Substitutions in a minibinder against thiamine-phosphate synthase

The target is thiamine-phosphate synthase from Bacilli, an enzyme of vitamin B1 biosynthesis. The site is a patch of loops and adjoining helices that presents charged, polar and hydrophobic side chains to a 64-residue helical minibinder. Every structure here is predicted, and every binding outcome is inferred from those predictions rather than measured.

Target sequence: MKDTLKLYFVCGTVDCSRKNILTVVEEALQAGITLFQFREKGFTALQGKEKIAMAKQLQILCKQYQVPFIIDDDIDLVELIDADGLHIGQNDLPVDEARRRLPDKIIGLSVSTMDEYQKSQLSVVDYIGIGPFNPTQSKADAKPAVGNRTTKAVREINQDIPIVAIGGITSDFVHDIIESGADGIAVISAISKANHIVDATRQLRYEVEKALVNRQKHSDVIK

Starting binder sequence: GYTRFELLLRKMENYPDYYKDEKEVLALKDYIEENVDKMSDEEYIAKVDKFGDMMEEVYDKAEQ

Predicted structure:
């Protein structure tokens, strides 16, 4: 699971610019994302049959590149189209109920604080997303930025749980994020609104791989 | 299609009474449509995001 988290692209129709989401995601897949989440929320979010049709098209694209296809929140859609997994937050369906319905699927959980980490049934999830790293633009989002604090705290007591950092991440933060113990990064606009999606994605993937190599070399010297 | 701007235009078309008298919103729509080929990607993103924010504010007030 840790290798799958290296470059986690999160995208919905609201996150795109001049290009439609299918074009954006295909370019990101070509450029080397390792995981994709369809997150379809907001004022213009597709609903009903249109959401299902878009999810199926994105699923086909992800399969062509052997990248797992994750759906945000919508467990019924995961079941309907046989998606590879589900990502949920603290106020969504309880993770033990999600695991009962999806015994063999990838399940990810958003965790912002050590309190959330300690209260969550993490034995039934495959990864946690820790954020927001930086402040994010959202009308309803009141969650404070955590930087690397929660990742570091989790790694003091759990070296094994797969962690992806999320929220306002650009390439200049990647080294410190990985050194703090994250296994990868999750991004939205850093890819979806880039002038050159392939180049932006390749740069992010390179920074993650470089930071992971450096972390391993540092660990080998100390050990 | 499914570009951000196309989805916003579709939303406006579904709620014509909400937007018919919103002069600033309509002016920004017309500006984007007239200048899309002339804008940088950065300007396009900024204008479309502003258009979406203005539309959503109008929508929320109309739904109260």
């Amino acid at each position: 699971m840790k290798d799958t988290l290296k470059l986690y692209f999160v995208c919905g129709t609201v996150d795109c610019s001049r290009k439609n989401i299918l074009t954006v995601v295909e370019e990101a897949l070509q450029a080397g994302i390792t995981l994709f989440q369809f997150r379809e929320k907001g004022f213009t979010a597709l609903q009903g049959k249109e959401k299902i049709a878009m999810a199926k098209q994105l699923q086909i694209l992800c399969k062509q590149y052997q990248v797992p296809f994750i759906i945000d929140d919508d467990i019924d859609l995961v079941e309907l189209i046989d998606a590879d997994g589900l990502h949920i937050g603290q106020n969504d369906l309880p993770v033990d109920e999600a695991r009962r319905r999806l015994p063999d699927k990838i399940i990810g959980l958003s965790v912002s604080t050590m309190d959330e980490y300690q209260k969550s049934q993490l034995s039934v999830v495959d990864y946690i997303g820790i954020g927001p790293f930086n402040p994010t633009q959202s009308k309803a989002d009141a969650k404070p930025a955590v930087g690397n604090r929660t990742t570091k705290a989790v790694r003091e007591i759990n070296q094994d749980i797969p962690i992806v950092a999320i929220g306002g991440i650009t390439s200049d933060f990647v080294h410190d994020i990985i050194e703090s113990g994250a296994d990868g990064i999750a991004v939205i606009s850093a890819i979806s609104k880039a002038n050159h999606i392939v180049d932006a994605t390749r740069q992010l993937r390179y920074e993650v791989e470089k930071a992971l190599v450096n972390r391993q070399k540092h660990s080998d010297v100390i050990k | 299609g499914y570009t951000r701007f196309e989805l916003l235009l579709r939303k406006m078309e579904n709620y014509p009474d909400y937007y018919k008298d919103e002069k600033e919103v309509l002016a920004l729509k017309d500006y984007i449509e007239e200048n899309v080929d002339k804008m940088s990607d950065e300007e396009y993103i900024a204008k479309v995001d502003k258009f979406g924010d203005m539309m959503e504010e109008v929508y929320d007030k109309a739904e109260q």

In the starting complex, binder residues Leu8 and Lys11 in helix 1 and Met55, Glu56 and Tyr59 in helix 3 gather around target Phe43. Binder Arg10, Asp41 and Asp49 form salt bridges with target Glu50, Arg18 and Lys193, respectively. Each mutant is made from, and compared with, the best design so far, called the incumbent. All substitutions are in the binder.

(1) Tyrosine in place of Arg10, with tryptophan in place of Ser40, gives a mutant that ranks far lower than the starting design. Binder Arg10, in helix 1, pairs with target Glu50, whereas Ser40, in a loop, only grazes target Arg18. Tyrosine cannot supply the positive charge of that salt bridge, and tryptophan may be too bulky for the loop. The mutant has no reliable predicted placement on the target, so either explanation remains an inference.

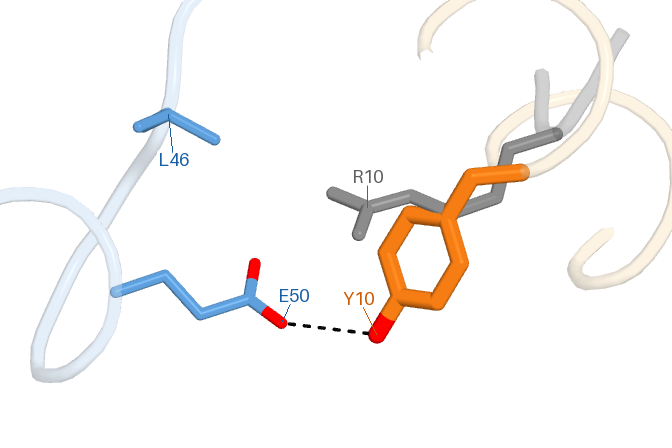
Tyrosine in place of binder Arg10 is shown with target Leu46 and Glu50, with the old side chain in gray, the new one in orange and the target residues in blue. Only one of the repeated predictions is pictured each time, with dashes for its possible hydrogen bonds; a bond that most other predictions lack is treated as absent in the text.

(2) With tyrosine in place of Thr3 and leucine in place of Glu56, predicted affinity falls. In the binder's N-terminal loop, Tyr3 rests against target Lys19 and Asn20, a fuller contact than threonine makes, and Leu56 keeps the contact with target Phe43. Elsewhere, however, the backbones of binder Val36 and Met39 lose their hydrogen bonds to target Arg18, and binder Ile45 leaves target Lys193. These losses plausibly outweigh the added packing.

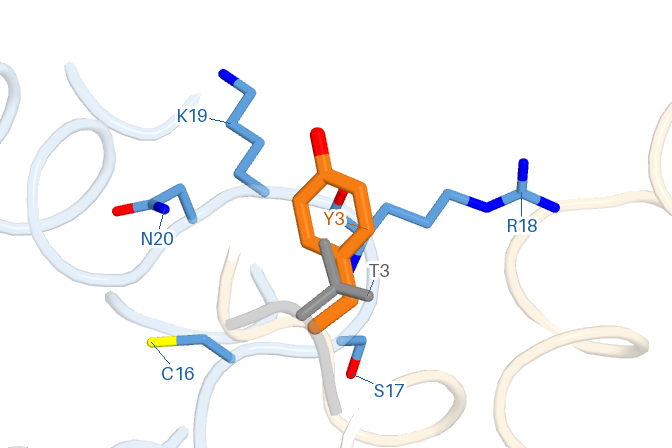
Tyrosine in place of binder Thr3 is shown beside target Cys16, Ser17, Arg18, Lys19 and Asn20.

(3) A mutant with phenylalanine in place of both Asp41 and Glu56 is expected to be a much weaker binder. These helix 3 acids serve different parts of the site, Asp41 pairing with target Arg18 and Glu56 lying against target Phe43. The modelled complex is too uncertain to locate the new rings. Exchanging a salt bridge for a nonpolar ring in polar surroundings is a possible cost, though it cannot be separated from the change at position 56.

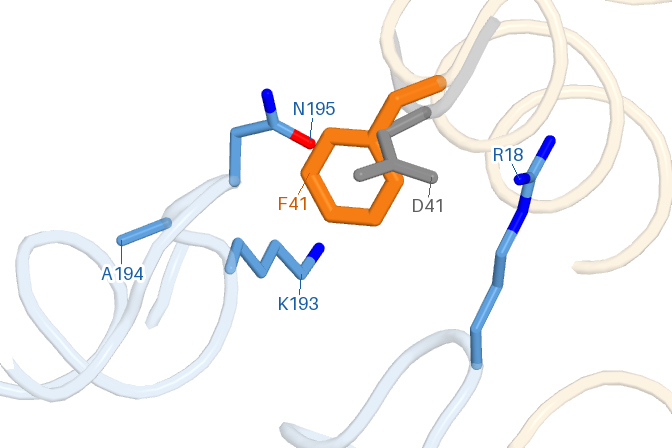
Phenylalanine in place of binder Asp41 is shown with target Arg18, Lys193, Ala194 and Asn195.

(4) With leucine in place of Tyr2 and aspartate in place of Glu56, predicted affinity rises. Both new side chains make less contact than the old. In the N-terminal loop, Tyr2 lies against target Leu46, while Leu2 just brushes target Asn20, and the shorter Asp56 scarcely reaches target Phe43 and Thr44. Nearby, binder Arg4 gains a hydrogen bond to the backbone of target Thr44, and binder Lys11 and Tyr15 meet target Thr44 and Phe43, respectively. In exchange, binder Leu7 leaves target Thr44, and binder Leu8 and Met55 leave target Phe43. The benefit may come from this rearrangement, but neither substitution can be credited alone. Both are carried forward in the new incumbent.

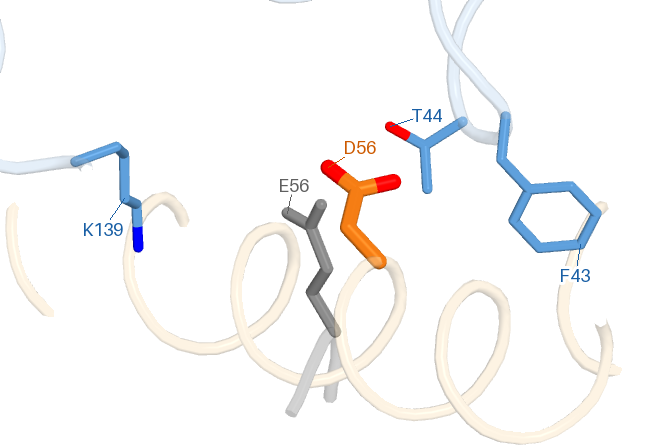
Aspartate in place of binder Glu56 is shown with target Phe43, Thr44 and Lys139.

(5) Predicted binding is far weaker with glutamate in place of Tyr44 and histidine in place of Ile45. In the incumbent, these helix 3 neighbours both cover target Ser17, with Tyr44 also against target Arg18 and Ile45 against target Lys193. No dependable arrangement emerges for the mutant. An acid might seem suited to this basic region, but arginine and lysine also have long hydrocarbon stems, which may be better served by the original aromatic and aliphatic partners.

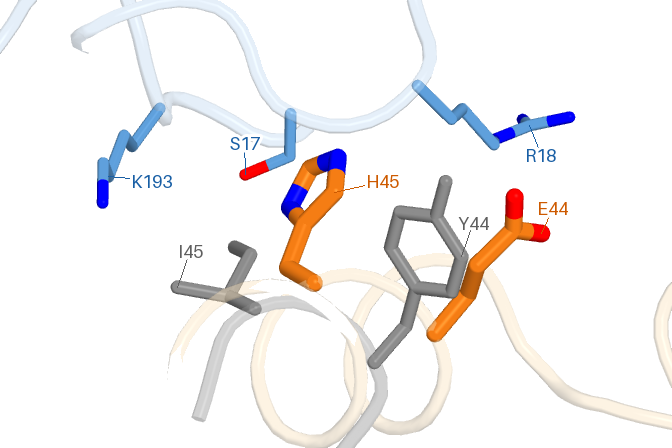
Glutamate in place of binder Tyr44 and histidine in place of binder Ile45 are shown with target Ser17, Arg18 and Lys193.

(6) The mutant carrying glutamine in place of Arg4 and alanine in place of Val36 is predicted to bind much more weakly. Binder Arg4, in helix 1, lies along target Val14 and hydrogen bonds to both the side chain and backbone of target Thr44. Binder Val36, in helix 2, engages target Arg18 through its backbone, which alanine could in principle also do. Loss of arginine's reach is therefore a reasonable suspect, but the mutant's contacts are unresolved, and the valine may also support the binder's fold.

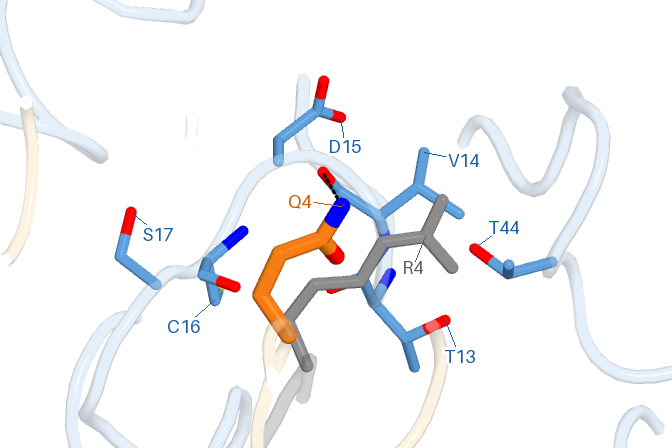
Glutamine in place of binder Arg4 is shown with target Thr13 through Ser17 and Thr44.

(7) Predicted affinity falls sharply with histidine in place of Leu8 and aspartate in place of Met39. Binder Leu8 sits against target Thr44, and the backbone of Met39, in the loop before helix 3, hydrogen bonds to target Arg18. Both substitutions exchange a hydrophobic side chain for a polar one, which could disturb the interface or the packing that shapes the loop. The prediction does not settle where this mutant sits.

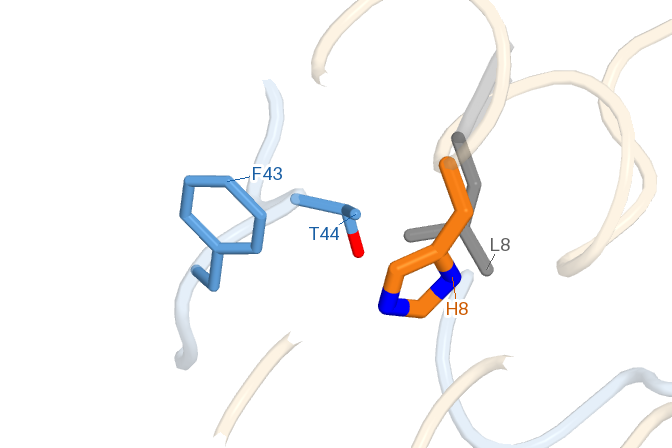
Histidine in place of binder Leu8 is shown beside target Phe43 and Thr44.

(8) When glutamine in place of Arg4 is paired with tryptophan in place of Tyr44, the mutant ranks far lower. Binder Gln4 retains the contact with target Val14 and the hydrogen bond to the side chain of target Thr44, but not the bond to its backbone. Binder Trp44 stays against target Arg18 and gives up target Ser17. Packing around target Phe43 and Thr44 also shifts from binder Lys11, Tyr15 and Tyr18 toward binder Leu7, Leu8 and Met55. Each replacement appears to do only part of its predecessor's job, although these modest changes do not fully explain so large a drop.

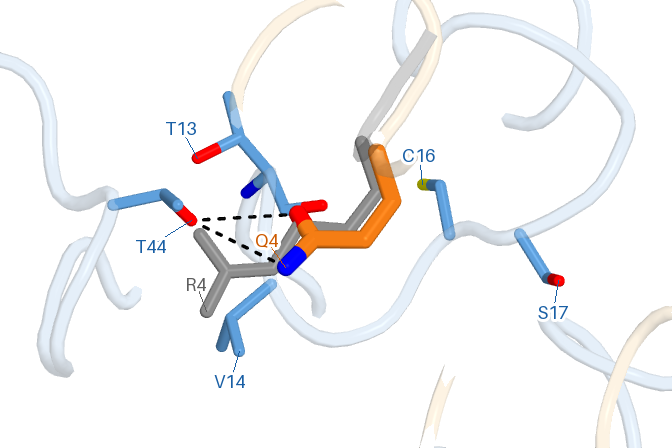
Glutamine in place of binder Arg4 is shown with target Thr13, Val14, Cys16, Ser17 and Thr44.

(9) With histidine in place of Arg4 and tyrosine in place of Leu8, the design is expected to be a far weaker binder. The original residues lie one turn apart on helix 1, where both meet target Thr44 and Arg4 also meets target Val14. Rigid rings may fit poorly in the space these more flexible side chains occupy, but there is no trustworthy model of the new contacts.

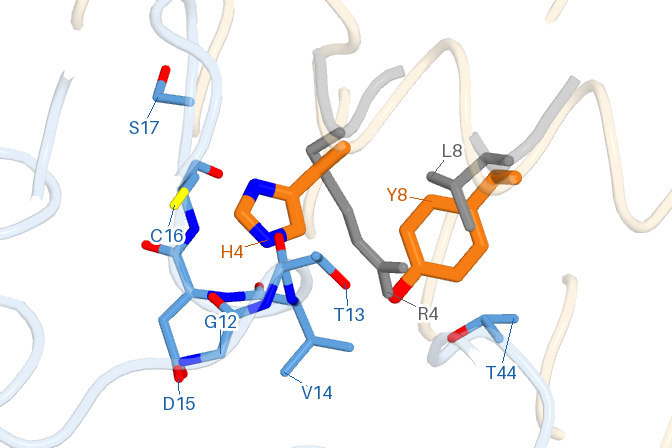
Histidine in place of binder Arg4 and tyrosine in place of binder Leu8 are overlaid on the earlier design's pose, with target Gly12 through Ser17 and Thr44.

(10) Tyrosine in place of Leu8, now with phenylalanine in place of Tyr59, makes predicted binding much weaker. Binder Tyr59, in helix 3, leans on target Phe43, and phenylalanine preserves its ring while removing the hydroxyl. The larger change is at position 8, where tyrosine could crowd target Thr44. That reading is tentative, because the mutant cannot be positioned with confidence.

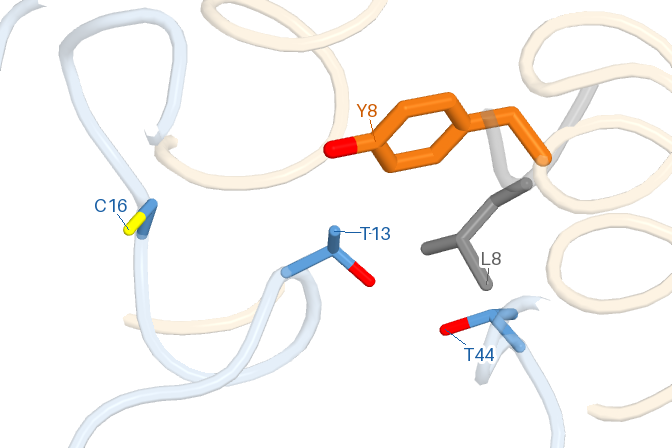
Tyrosine in place of binder Leu8 is shown with target Thr13, Cys16 and Thr44.

(11) With valine in place of Leu8 and asparagine in place of Asp56, predicted affinity falls steeply. Binder Asp56 only skims target Phe43 and Thr44, and asparagine keeps its size while removing its charge. Valine is shorter than leucine and less favorable in a helix, so it may fail to maintain the contact with target Thr44. The mutant's binding geometry is uncertain, leaving the cause open.

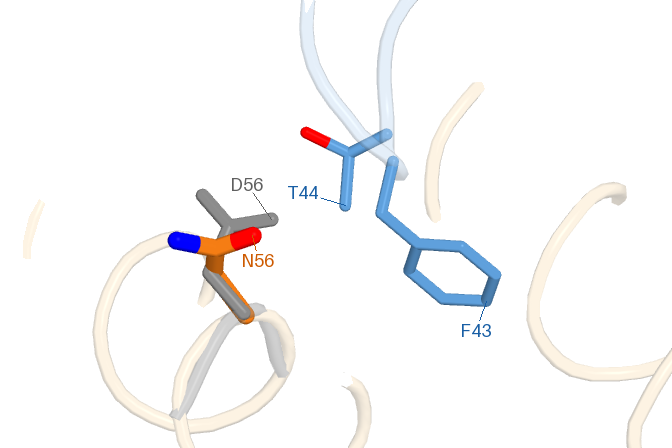
Asparagine in place of binder Asp56 is overlaid on the earlier design's pose, with target Phe43 and Thr44.

(12) The mutant with tyrosine in place of Leu2 and asparagine in place of Asp41 is predicted to bind more tightly. The restored Tyr2 makes only glancing contact with target Asn20, as the leucine does. At the start of helix 3, Asn41 trades the salt bridge with target Arg18 for a hydrogen bond to target Asn195, while elsewhere binder Tyr18 leaves target Phe43. An amide can both donate and accept hydrogen bonds, which may suit the target loop around Asn195, although the contribution of Asn41 is not isolated. This mutant becomes the incumbent, retaining Asp56.

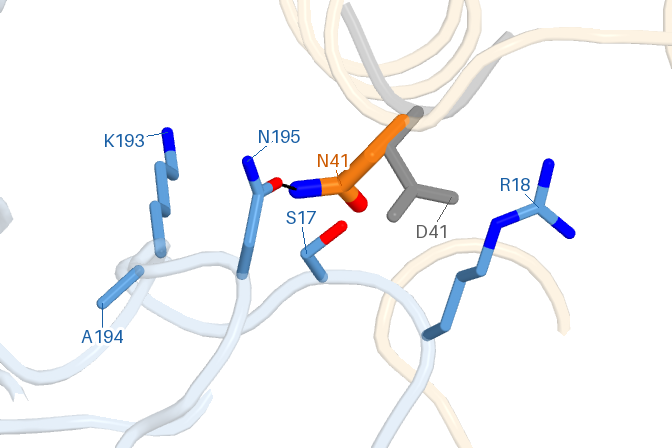
Asparagine in place of binder Asp41 is shown with target Ser17, Arg18, Lys193, Ala194 and Asn195.

(13) Leucine in place of Met39 and histidine in place of Tyr59 yield a mutant that ranks lower. Binder Leu39 preserves the backbone hydrogen bond to target Arg18, and His59 still meets target Phe43. Binder Leu8 and Asn41 gain packing against target Phe43 and Asn195, respectively, while binder Tyr15 leaves Phe43. Binder Arg4 loses its hydrogen bonds to target Thr44 and comes close to target Lys193. Repulsion between these positive charges may contribute to the decline.

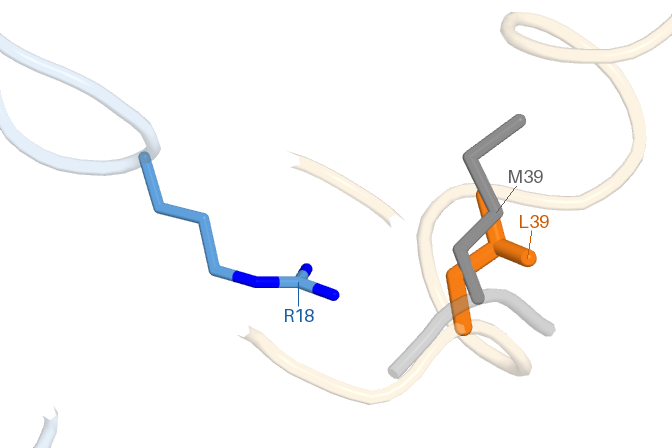
Leucine in place of binder Met39 is shown beside target Arg18.

(14) With lysine in place of Asp56 and phenylalanine in place of Tyr59, predicted affinity is essentially unchanged. Both new side chains lie against target Phe43, as binder Leu8 and Met55 now do, and binder Asn41 packs against target Asn195. Conversely, binder Tyr15 and Tyr19 withdraw from target Phe43, and binder Arg4 loses its bond to the backbone of target Thr44. Gains and losses seem to balance, suggesting that neither a negative charge at position 56 nor the hydroxyl at position 59 is essential. The incumbent is retained.

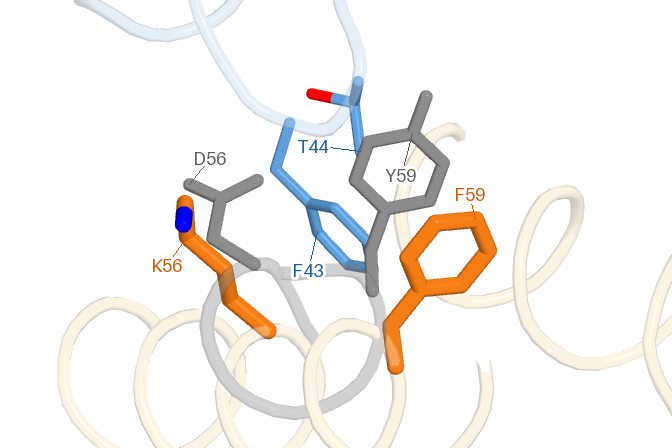
Lysine in place of binder Asp56 and phenylalanine in place of binder Tyr59 are shown with target Phe43 and Thr44.

(15) Predicted binding is stronger with isoleucine in place of Gly1 and glutamate in place of Asp56. Glycine, lacking a side chain, hardly engages target Asn20, whereas Ile1 nestles against target Asn20, Leu22 and Met54. The longer Glu56 reaches target Phe43, and binder Leu7 and Leu8 regain target Thr44 and Phe43, respectively, as binder Tyr15 moves off Phe43. Binder Arg4 exchanges its hydrogen bonds to target Thr44 for a bond to the backbone of target Val14. New hydrophobic packing at the N-terminus is a plausible source of the gain, though the substitutions may act together. Both are carried forward.

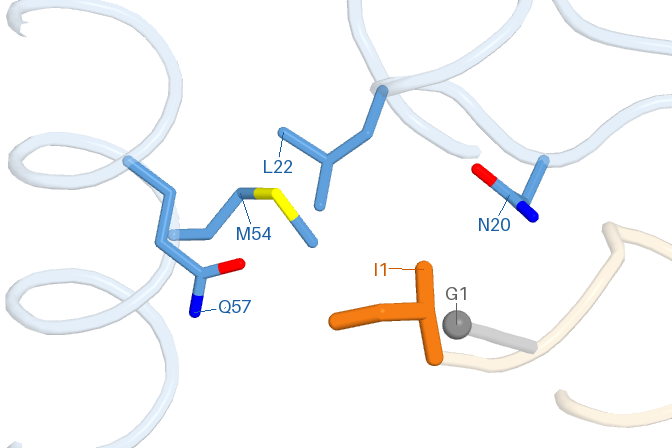
Isoleucine in place of binder Gly1 is shown with target Asn20, Leu22, Met54 and Gln57.

Mutant 15 is the best design overall and ranks far higher than the start. Because positions 2 and 56 have returned to their original residues, it differs from the start only by isoleucine in place of Gly1 and asparagine in place of Asp41. Its interface is predicted with confidence.

Final binder sequence: IYTRFELLLRKMENYPDYYKDEKEVLALKDYIEENVDKMSNEEYIAKVDKFGDMMEEVYDKAEQ

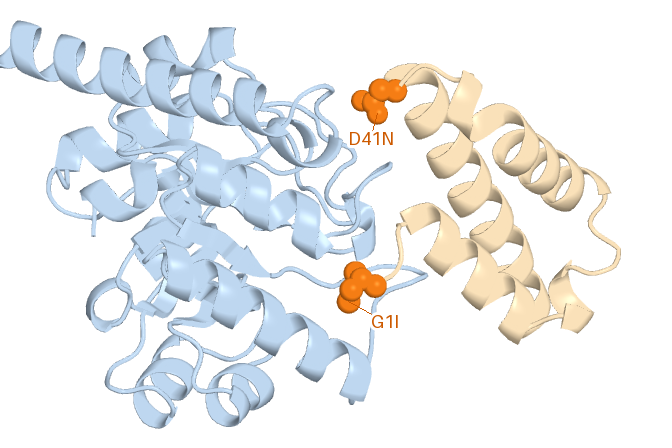
The whole final complex is shown with the target in pale blue, the binder in pale orange and the side chains that differ from the start as orange spheres.

The predictions favor a binder that surrounds target Phe43 and Thr44 with nonpolar surface, supplied here by binder Leu7, Leu8, Met55 and Tyr59 and the long side chains of Lys11 and Glu56. Position 56 is comparatively tolerant, with aspartate, glutamate and lysine all appearing in well-ranked designs. The favored design also has a hydrophobic residue at position 1 against target Leu22 and Met54, and an amide at position 41 that hydrogen bonds to target Asn195 and the backbone of target Lys193. It keeps binder Arg4 along target Val14, and binder Tyr44 and Ile45 over target Ser17, Arg18 and Lys193. Backbone hydrogen bonds from binder positions 36 and 39 hold target Arg18, while binder Arg10 and Asp49 complement target Glu50 and Lys193.

The predictions disfavor mutants that replace binder Arg4 with glutamine or histidine, or Leu8 with histidine, tyrosine or valine. They also disfavor those that remove the charge of Arg10, place phenylalanine at position 41 or aspartate at position 39, or alter the pair of Tyr44 and Ile45. Since every mutant carries two substitutions, these cautions are firmest at binder positions 4, 8 and 44, where large losses in predicted affinity recur with different partners.